The target was Integrator complex subunit 10 from the ant Cyphomyrmex costatus, possibly one domain of it. Integrator is a large assembly that processes RNA and regulates transcription by RNA polymerase II.

Target sequence: MDNPLSKEDYLIMRAKKALPGDIYAAKSWLITARSLFPHSAKVQFEAYRIEKLSKNVKEAAKCFSEMFQNFPDDRDIWKEIETVTMCLRLEQCDSEAEFLCQMFQHIPQDLQHRLLIMTADHSEDTMEHCKLLLLLLRKFPQTIATHGPQV

The binder was a 94-residue helical miniprotein.

Starting binder sequence: SSLLDVIDELKDILRKLKKILENSEDDDDNKEKKKLLLRLIDVKIEVLEEYAEEIREQVEEKGEEKKEEIEANYKDEVSIIKDLIAEISSIINN

Backbone model:
Amino acid sequence: MDNPLSKEDYLIMRAKKALPGDIYAAKSWLITARSLFPHSAKVQFEAYRIEKLSKNVKEAAKCFSEMFQNFPDDRDIWKEIETVTMCLRLEQCDSEAEFLCQMFQHIPQDLQHRLLIMTADHSEDTMEHCKLLLLLLRKFPQTIATHGPQV
Amino acid sequence: SSLLDVIDELKDILRKLKKILENSEDDDDNKEKKKLLLRLIDVKIEVLEEYAEEIREQVEEKGEEKKEEIEANYKDEVSIIKDLIAEISSIINN
């Protein structure tokens, strides 16, 4: 069946086909795709996923930072953002949680702050909200001076 | 010259860069970077080959008078690849 793929979906497909045997080829397809289609949330998410699978903490942090800045409202990206905050709250303790906590430490401090504010603002569960606020205030105490007393 | 001619030129540049990189000395610090760079070159050659094939297929289907219109749909991507080749060349020559 020869349904035409979009140019970006083609590049993602090539990366996925390379992945079982050649991680460098898979990364290269997604690096090229990011350059050709910088406004694609799908490409940025897949580039992040490859670095996460490779356990490359610093590069995963770079990809995560980019996709968070550019596409925080994307469904798949937002789900990963929530997973990271869940791991930071120590509500998961598996190997993925350890990786995501390490990755978070390599994200620029201002983006760490924005991530915690955004997830706290979007939390619907009261206990989750309180835990996120406590984490935010422990890591960025300046938040009290900007947001806490004014409410 | 046509965009197909530009694509052929860019592929030739990438093949030359690949040979330079393959003949470079391997040390422990650069093995991972070399592997990634070789794959980046290969991927860009494949993308350019795919674009050239798509252009030729459309020209055969729609006629030579449509060639410039067809090539215009690929001009921006080829320009981005040209810039990426310059970055690769800078890395290899440093």

Everything reported here, structures and outcomes alike, was computed from a model's judgement of the interface; nothing was measured, and whether any of these designs really binds is unknown.

In the starting pose, helices 2 and 3 of the binder lay against a surface built mostly from target helices. Three regions of contact stood out. Near the start of helix 2, Glu32, Lys35, Leu36 and Arg39 surrounded the target's Tyr24, with Arg39 also forming a salt bridge to the target's Asp22. Further along, Leu40, Val43, Lys44, Glu46 and Val47 met the target's Ser28, Trp29, Ile31, Thr32 and Arg14. Helix 3 used Asn73, Tyr74 and Glu77 against the target's Lys7, and Ile80, Ile81 and Leu84 against its Ser35 and Leu36.

Each step below made two changes to the best design so far, called the parent, and was compared with it.

Step 1: positions 32 and 35

The changes were E32D and K35T, both on helix 2. The verdict on the pair was improved predicted binding, and the double variant became the parent. Glu32 had hydrogen-bonded to the target's Tyr24; Asp32 kept that bond and also packed against the ring. Lys35 had lain against the same tyrosine, and the shorter Thr35 still did. A small, uncharged residue may suit the aromatic surface better than lysine, but the two changes were not separated.

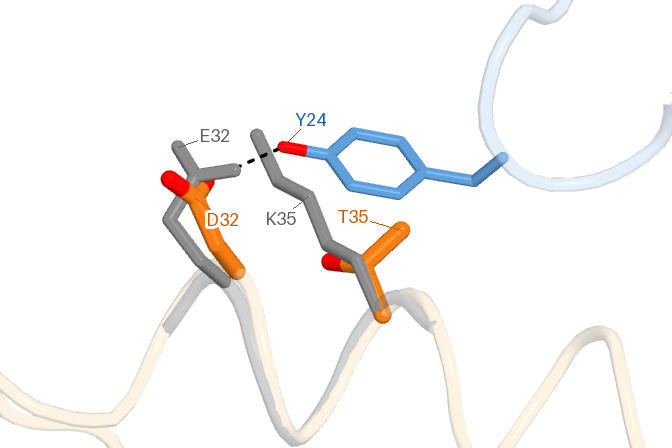
E32D and K35T beside the target's Tyr24, with old side chains in gray, new ones in orange and the target in blue. Throughout, dashed lines are the polar contacts of just the one model drawn; the text follows the consensus of the predictions, so the two can differ.

Step 2: positions 40 and 74

L40H on helix 2 was combined with Y74Q on helix 3. Together they seemed to diminish predicted affinity, and by a large margin, so the parent stayed. Leu40 had packed on the target's Ser28 and Ile31, while its backbone hydrogen-bonded to Ser28. Tyr74 had packed on the target's Lys7. The model could not place the variant reliably, leaving no new contacts to compare. Histidine is more polar than leucine, a plausible handicap beside Ile31, though either change could have been responsible.

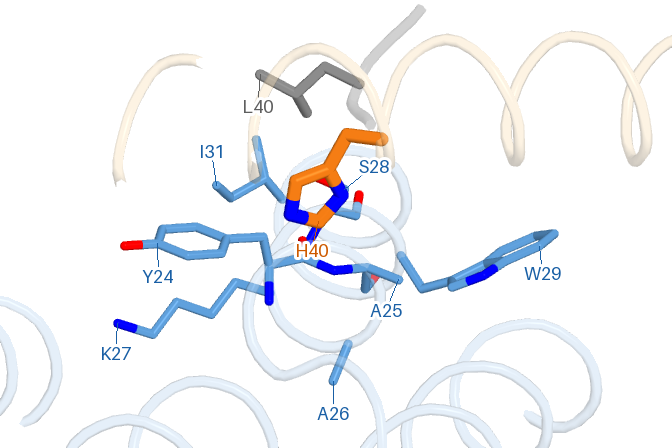
L40H laid onto the parent's pose, near the target's Ser28, Trp29 and Ile31.

Step 3: positions 51 and 74

Y51Q, near the end of helix 2, was paired with Y74Q on helix 3. Against the target, the pair made for a much worse predicted binder, and the parent was kept. Tyr51 had only grazed the target's Lys7 and Leu36, whereas Tyr74 packed firmly on Lys7. Again no trustworthy pose emerged. Y74Q was common to this step and the last, which casts suspicion on it; glutamine has neither the ring nor the hydroxyl of tyrosine. The contribution of Y51Q remained unknown.

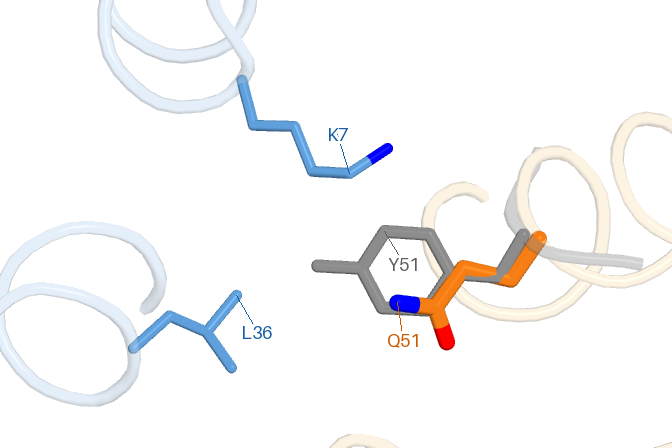
Y51Q laid onto the parent's pose, near the target's Lys7 and Leu36.

Step 4: positions 50 and 76

The changes were E50Y on helix 2 and D76R on helix 3. There was reason to expect that they made binding to the target stronger, and the variant became the new parent. Glu50 had scarcely met the target's Tyr10, but Tyr50 packed against it. Asp76 had made no lasting contact; the side chain of Arg76 hydrogen-bonded to the backbone of the target's Leu36. Both changes added contacts, an aromatic one and a polar one, so the predicted gain could not be assigned to either alone.

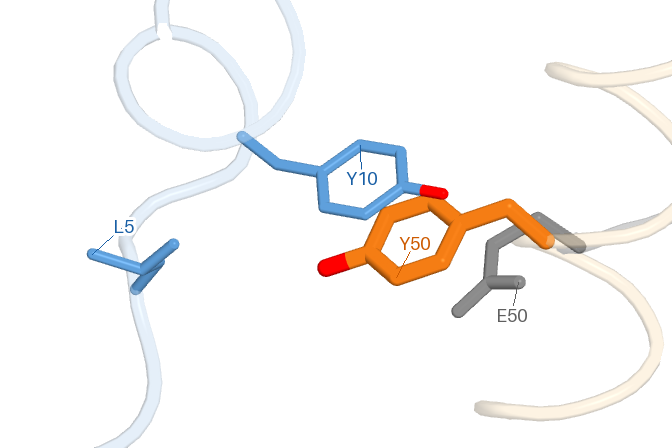
E50Y beside the target's Tyr10 and Leu5.

Step 5: positions 35 and 73

T35A on helix 2 came with N73R on helix 3. Predicted binding to the target was unchanged, tentatively, and the parent was retained. Ala35 still packed on the target's Tyr24, as Thr35 had. Residue 73 held its hydrogen bond to the target's Lys7 as arginine just as it had as asparagine. That bond comes from the binder's backbone, which probably explains why a very different side chain was tolerated.

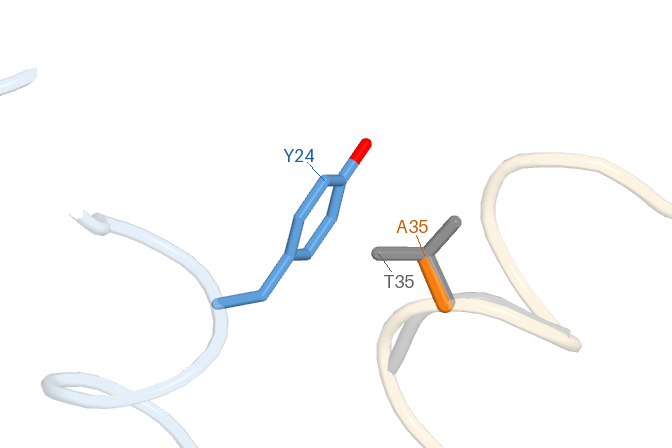
T35A beside the target's Tyr24.

Step 6: positions 40 and 84

L40R on helix 2 was joined by L84Y on helix 3. The verdict on the pair was strongly reduced predicted binding, so the parent stood. Leu40 had packed on the target's Ser28 and Ile31, and Leu84 on its Ser35. The variant had no dependable pose. Arginine would bring a long, charged side chain to a position where leucine had met Ile31, a likely source of trouble, but L84Y could have contributed as well.

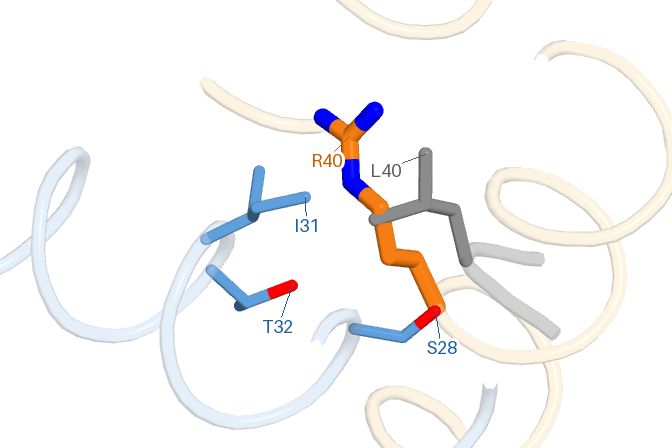
L40R laid onto the parent's pose, near the target's Ser28, Ile31 and Thr32.

Step 7: positions 40 and 80

This step combined L40Q on helix 2 with I80L on helix 3. The pair seemed to leave predicted affinity intact, and the parent was not replaced. Gln40 kept every contact of Leu40: the backbone hydrogen bond to the target's Ser28 and the packing on Ser28 and Ile31. Leu80 still packed on the target's Leu36 but no longer on Ser35, and the binder's Glu77 lost its packing on Leu36. Glutamine is uncharged and close to leucine in length, which may be why it fitted.

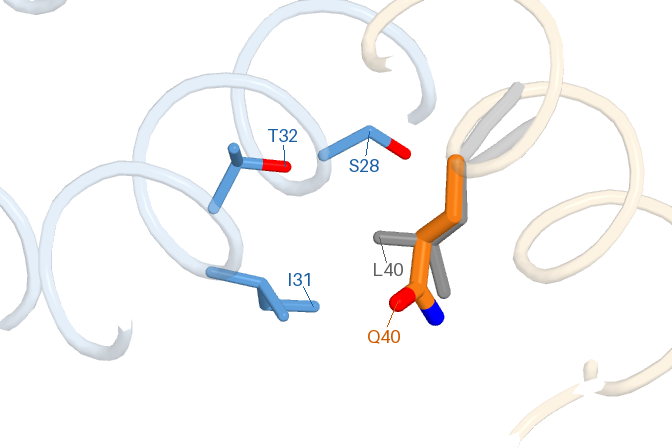
L40Q beside the target's Ser28, Ile31 and Thr32.

Step 8: positions 39 and 46

R39S and E46D, both on helix 2, were the changes. Against the target, they made for an unchanged binder by prediction, and the parent was kept. Arg39 had formed a salt bridge with the target's Asp22 and packed on Asp22, Tyr24 and Ala25. Ser39 gave up the salt bridge but hydrogen-bonded to the backbone of Tyr24 and Ala25 and to Ser28. Asp46, still negatively charged, preserved the salt bridge to the target's Arg14 and the packing on Trp29. The binder's Asp32 lost its packing on Tyr24. New polar contacts may have offset the lost charge pair.

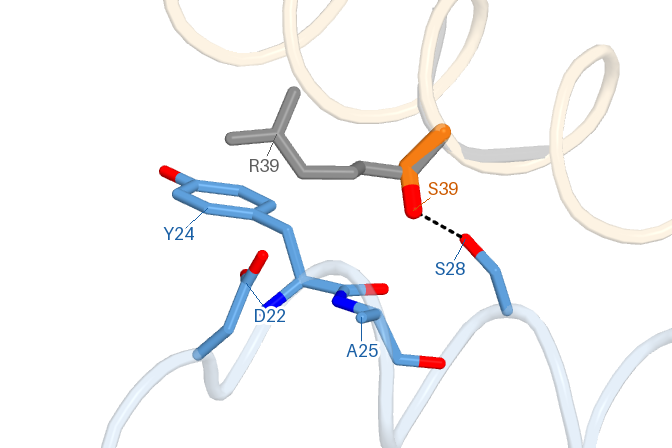
R39S beside the target's Asp22, Tyr24, Ala25 and Ser28, as modelled together with E46D.

Step 9: positions 39 and 89

R39S appeared again, now with S89A on helix 3. There was reason to expect that the pair made binding neither stronger nor weaker, and the parent remained. Ser39 made the same exchange as in step 8, trading the salt bridge to the target's Asp22 for hydrogen bonds around Tyr24, Ala25 and Ser28. Residue 89 had no steady contact with the target before or after. With a different partner and the same result, R39S looked genuinely tolerated.

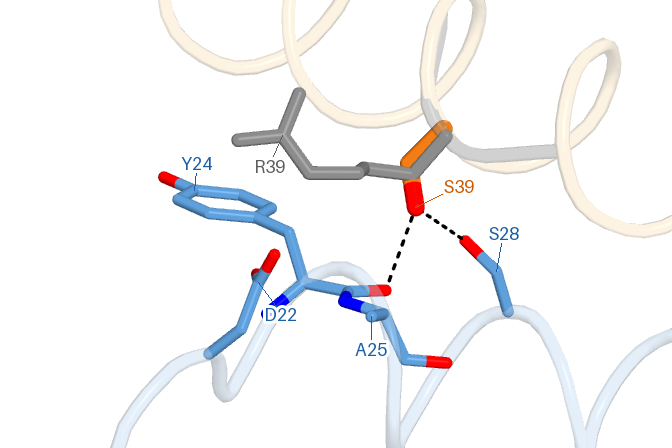
R39S beside the target's Asp22, Tyr24, Ala25 and Ser28, as modelled together with S89A.

Step 10: positions 32 and 77

D32W on helix 2 was combined with E77D on helix 3. Predicted binding was unchanged, tentatively, and the parent was carried on. Trp32 lost the hydrogen bond to the target's Tyr24 but still packed on it. Asp77 kept the salt bridge to the target's Lys7 and the packing on Leu36, though not the packing on Lys7. The binder's Ile81 also lost contact with Leu36. Ring-to-ring contact at Tyr24 and a retained negative charge at Lys7 may have limited the damage.

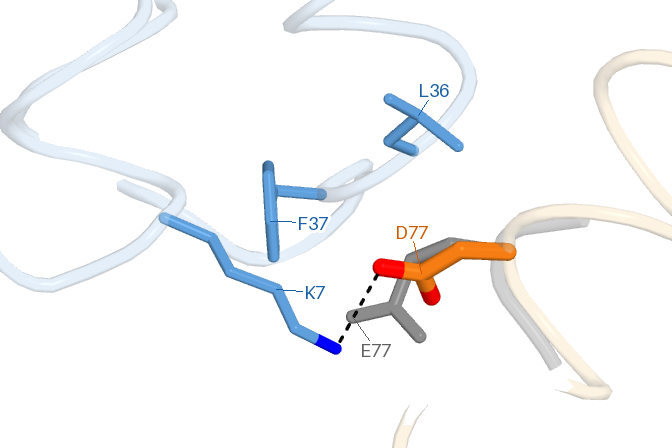
E77D beside the target's Lys7, Leu36 and Phe37.

Step 11: positions 51 and 80

Y51R on helix 2 was paired with I80M on helix 3. The verdict was reduced predicted binding, and the parent held. Tyr51 had packed on the target's Lys7; Arg51 packed on Leu5 instead, perhaps because arginine and lysine are both positively charged. Met80 only brushed the target's Ser35 and no longer reached Leu36. Nearby, Asn73 lost its backbone hydrogen bond to Lys7, Tyr74 its packing there, and Val47 its contact with Trp29. New contacts from Val47 and Tyr50 to Leu5, and from Tyr50 to Pro4, did not compensate.

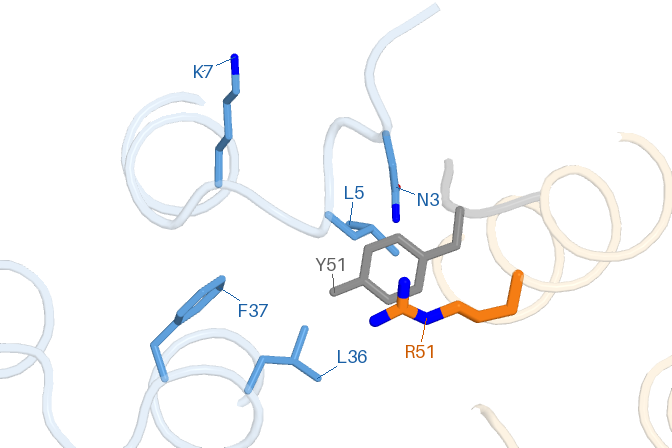
Y51R near the target's Leu5, Lys7 and Leu36.

Step 12: positions 39 and 81

The changes were R39N on helix 2 and I81P on helix 3. Together they seemed to diminish predicted affinity sharply, so the parent was unchanged. Arg39 had engaged the target's Asp22, Tyr24 and Ala25, and Ile81 had packed on its Leu36. The model offered no credible arrangement for the variant. Proline tends to disrupt helices, making I81P the likelier culprit, especially as Arg39 had been replaced by serine without predicted loss. R39N itself was never isolated.

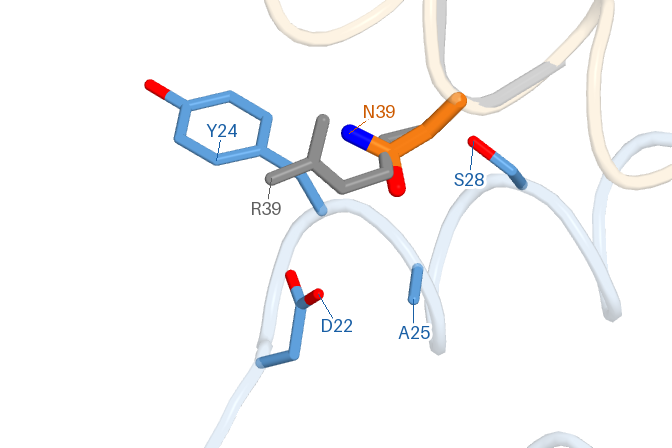
R39N laid onto the parent's pose, near the target's Asp22, Tyr24, Ala25 and Ser28.

Step 13: positions 40 and 76

L40F on helix 2 came with R76V on helix 3. Against the target, the pair made for a worse predicted binder, and the parent was kept. Phe40 retained all of Leu40's listed contacts, including the backbone hydrogen bond to the target's Ser28. Val76 could not replace the side-chain hydrogen bond from Arg76 to the backbone of the target's Leu36. That loss was the only one visible, but the bulk of phenylalanine could also have mattered.

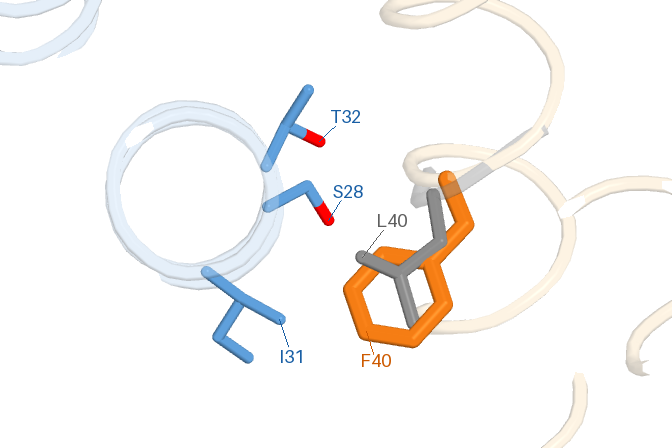
L40F beside the target's Ser28, Ile31 and Thr32.

Step 14: positions 32 and 76

D32E on helix 2 was joined by R76A on helix 3. There was reason to expect binding to be neither stronger nor weaker, and the parent stayed. Glu32 packed on the target's Tyr24 but lost the hydrogen bond, and Ala76 lost the one to the backbone of Leu36. Two hydrogen bonds thus disappeared without a clear predicted cost, perhaps because neither contributed much. It also made the missing Arg76 bond a weaker explanation for step 13.

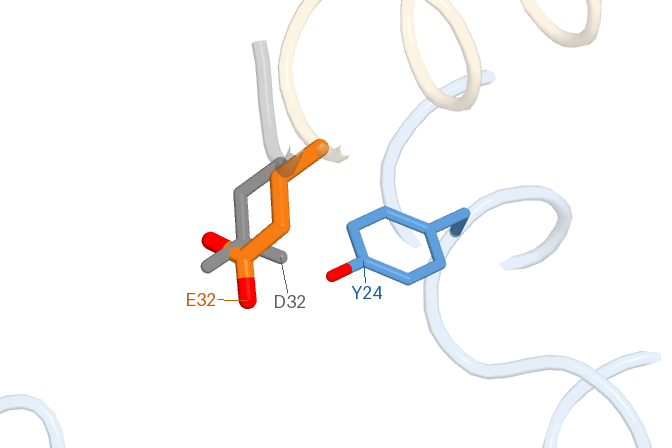
D32E beside the target's Tyr24, as modelled together with R76A.

Step 15: positions 36 and 40

L36I and L40A were both on helix 2. Predicted binding was reduced by a wide margin, and the parent stood. Leu36 had packed on the target's Tyr24 and Ile31; Ile36 reached only Tyr24. Ala40 merely skimmed Ser28, losing the backbone hydrogen bond and the contact with Ile31. Asp32 also let go of Tyr24, and Val43 of Thr32. Alanine is probably too small to fill the space leucine had occupied, although L36I may have shared the blame.

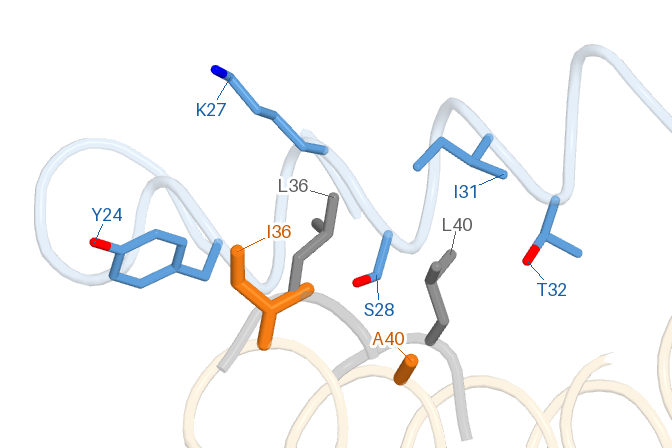
L36I and L40A near the target's Tyr24, Ser28, Ile31 and Thr32.

Step 16: positions 32 and 74

D32E returned, this time with Y74F on helix 3. The verdict was greatly reduced predicted binding, and the parent was kept. Asp32 had contacted the target's Tyr24, and Tyr74 had packed on its Lys7. No reliable pose was found. Because D32E had been tolerated in step 14, Y74F was the likelier cause. Phenylalanine lacks only tyrosine's hydroxyl, yet no hydrogen bond from that group had been seen, so the contacts do not explain the size of the drop.

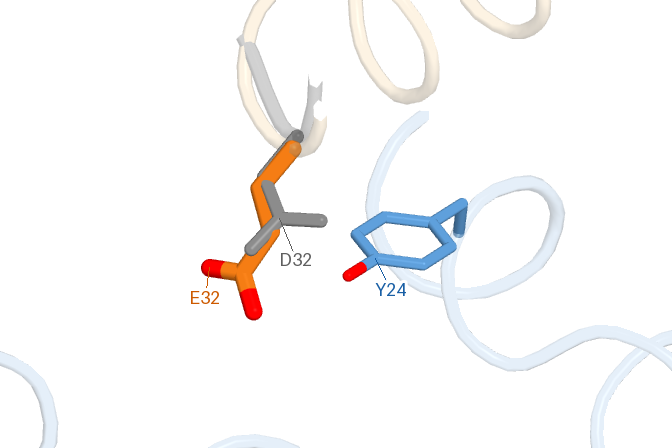
D32E laid onto the parent's pose, near the target's Tyr24.

The best design

The parent from step 4 remained the best design overall, and was predicted to be better than the starting one. It carried E32D, K35T, E50Y and D76R.

Final binder sequence: SSLLDVIDELKDILRKLKKILENSEDDDDNKDKKTLLLRLIDVKIEVLEYYAEEIREQVEEKGEEKKEEIEANYKREVSIIKDLIAEISSIINN

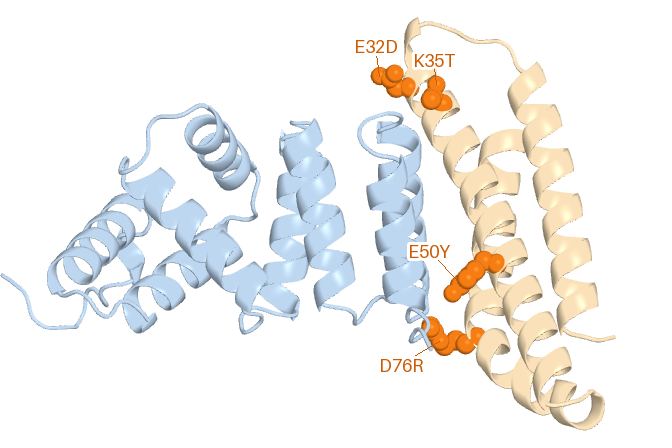
The whole final complex, with the target in pale blue, the binder in pale orange and the side chains changed from the start as orange spheres.

What this target wants from a binder

The predictions favor a helix 2 that presents a medium-sized, uncharged side chain at position 40, facing the target's Ser28 and Ile31. Leucine and glutamine both served there. Histidine, arginine, phenylalanine and alanine all appeared in weaker variants, though always beside a second change.

Tyr74 on helix 3, against the target's Lys7, looked the least replaceable: every variant that altered it fell far behind. Tyr51 is also best kept, with less certainty, and a positive charge there is best avoided. Position 77 calls for a negative charge to pair with Lys7, just as position 46 does for the target's Arg14; aspartate and glutamate both worked.

Around the target's Tyr24, the predictions were more forgiving. Position 35 accepted threonine or alanine, position 39 accepted arginine or serine, and position 32 accepted aspartate, glutamate or tryptophan. An aromatic residue at position 50, against the target's Tyr10, accompanied a predicted gain. Arg76 arrived with it, but its hydrogen bond appeared dispensable when alanine took its place.

On helix 3, positions 80, 81 and 84 supply greasy contacts to the target's Ser35 and Leu36. Isoleucine or leucine suited position 80, and proline at position 81 is best avoided. Position 73 contributes through its backbone, so its side chain is freer to vary.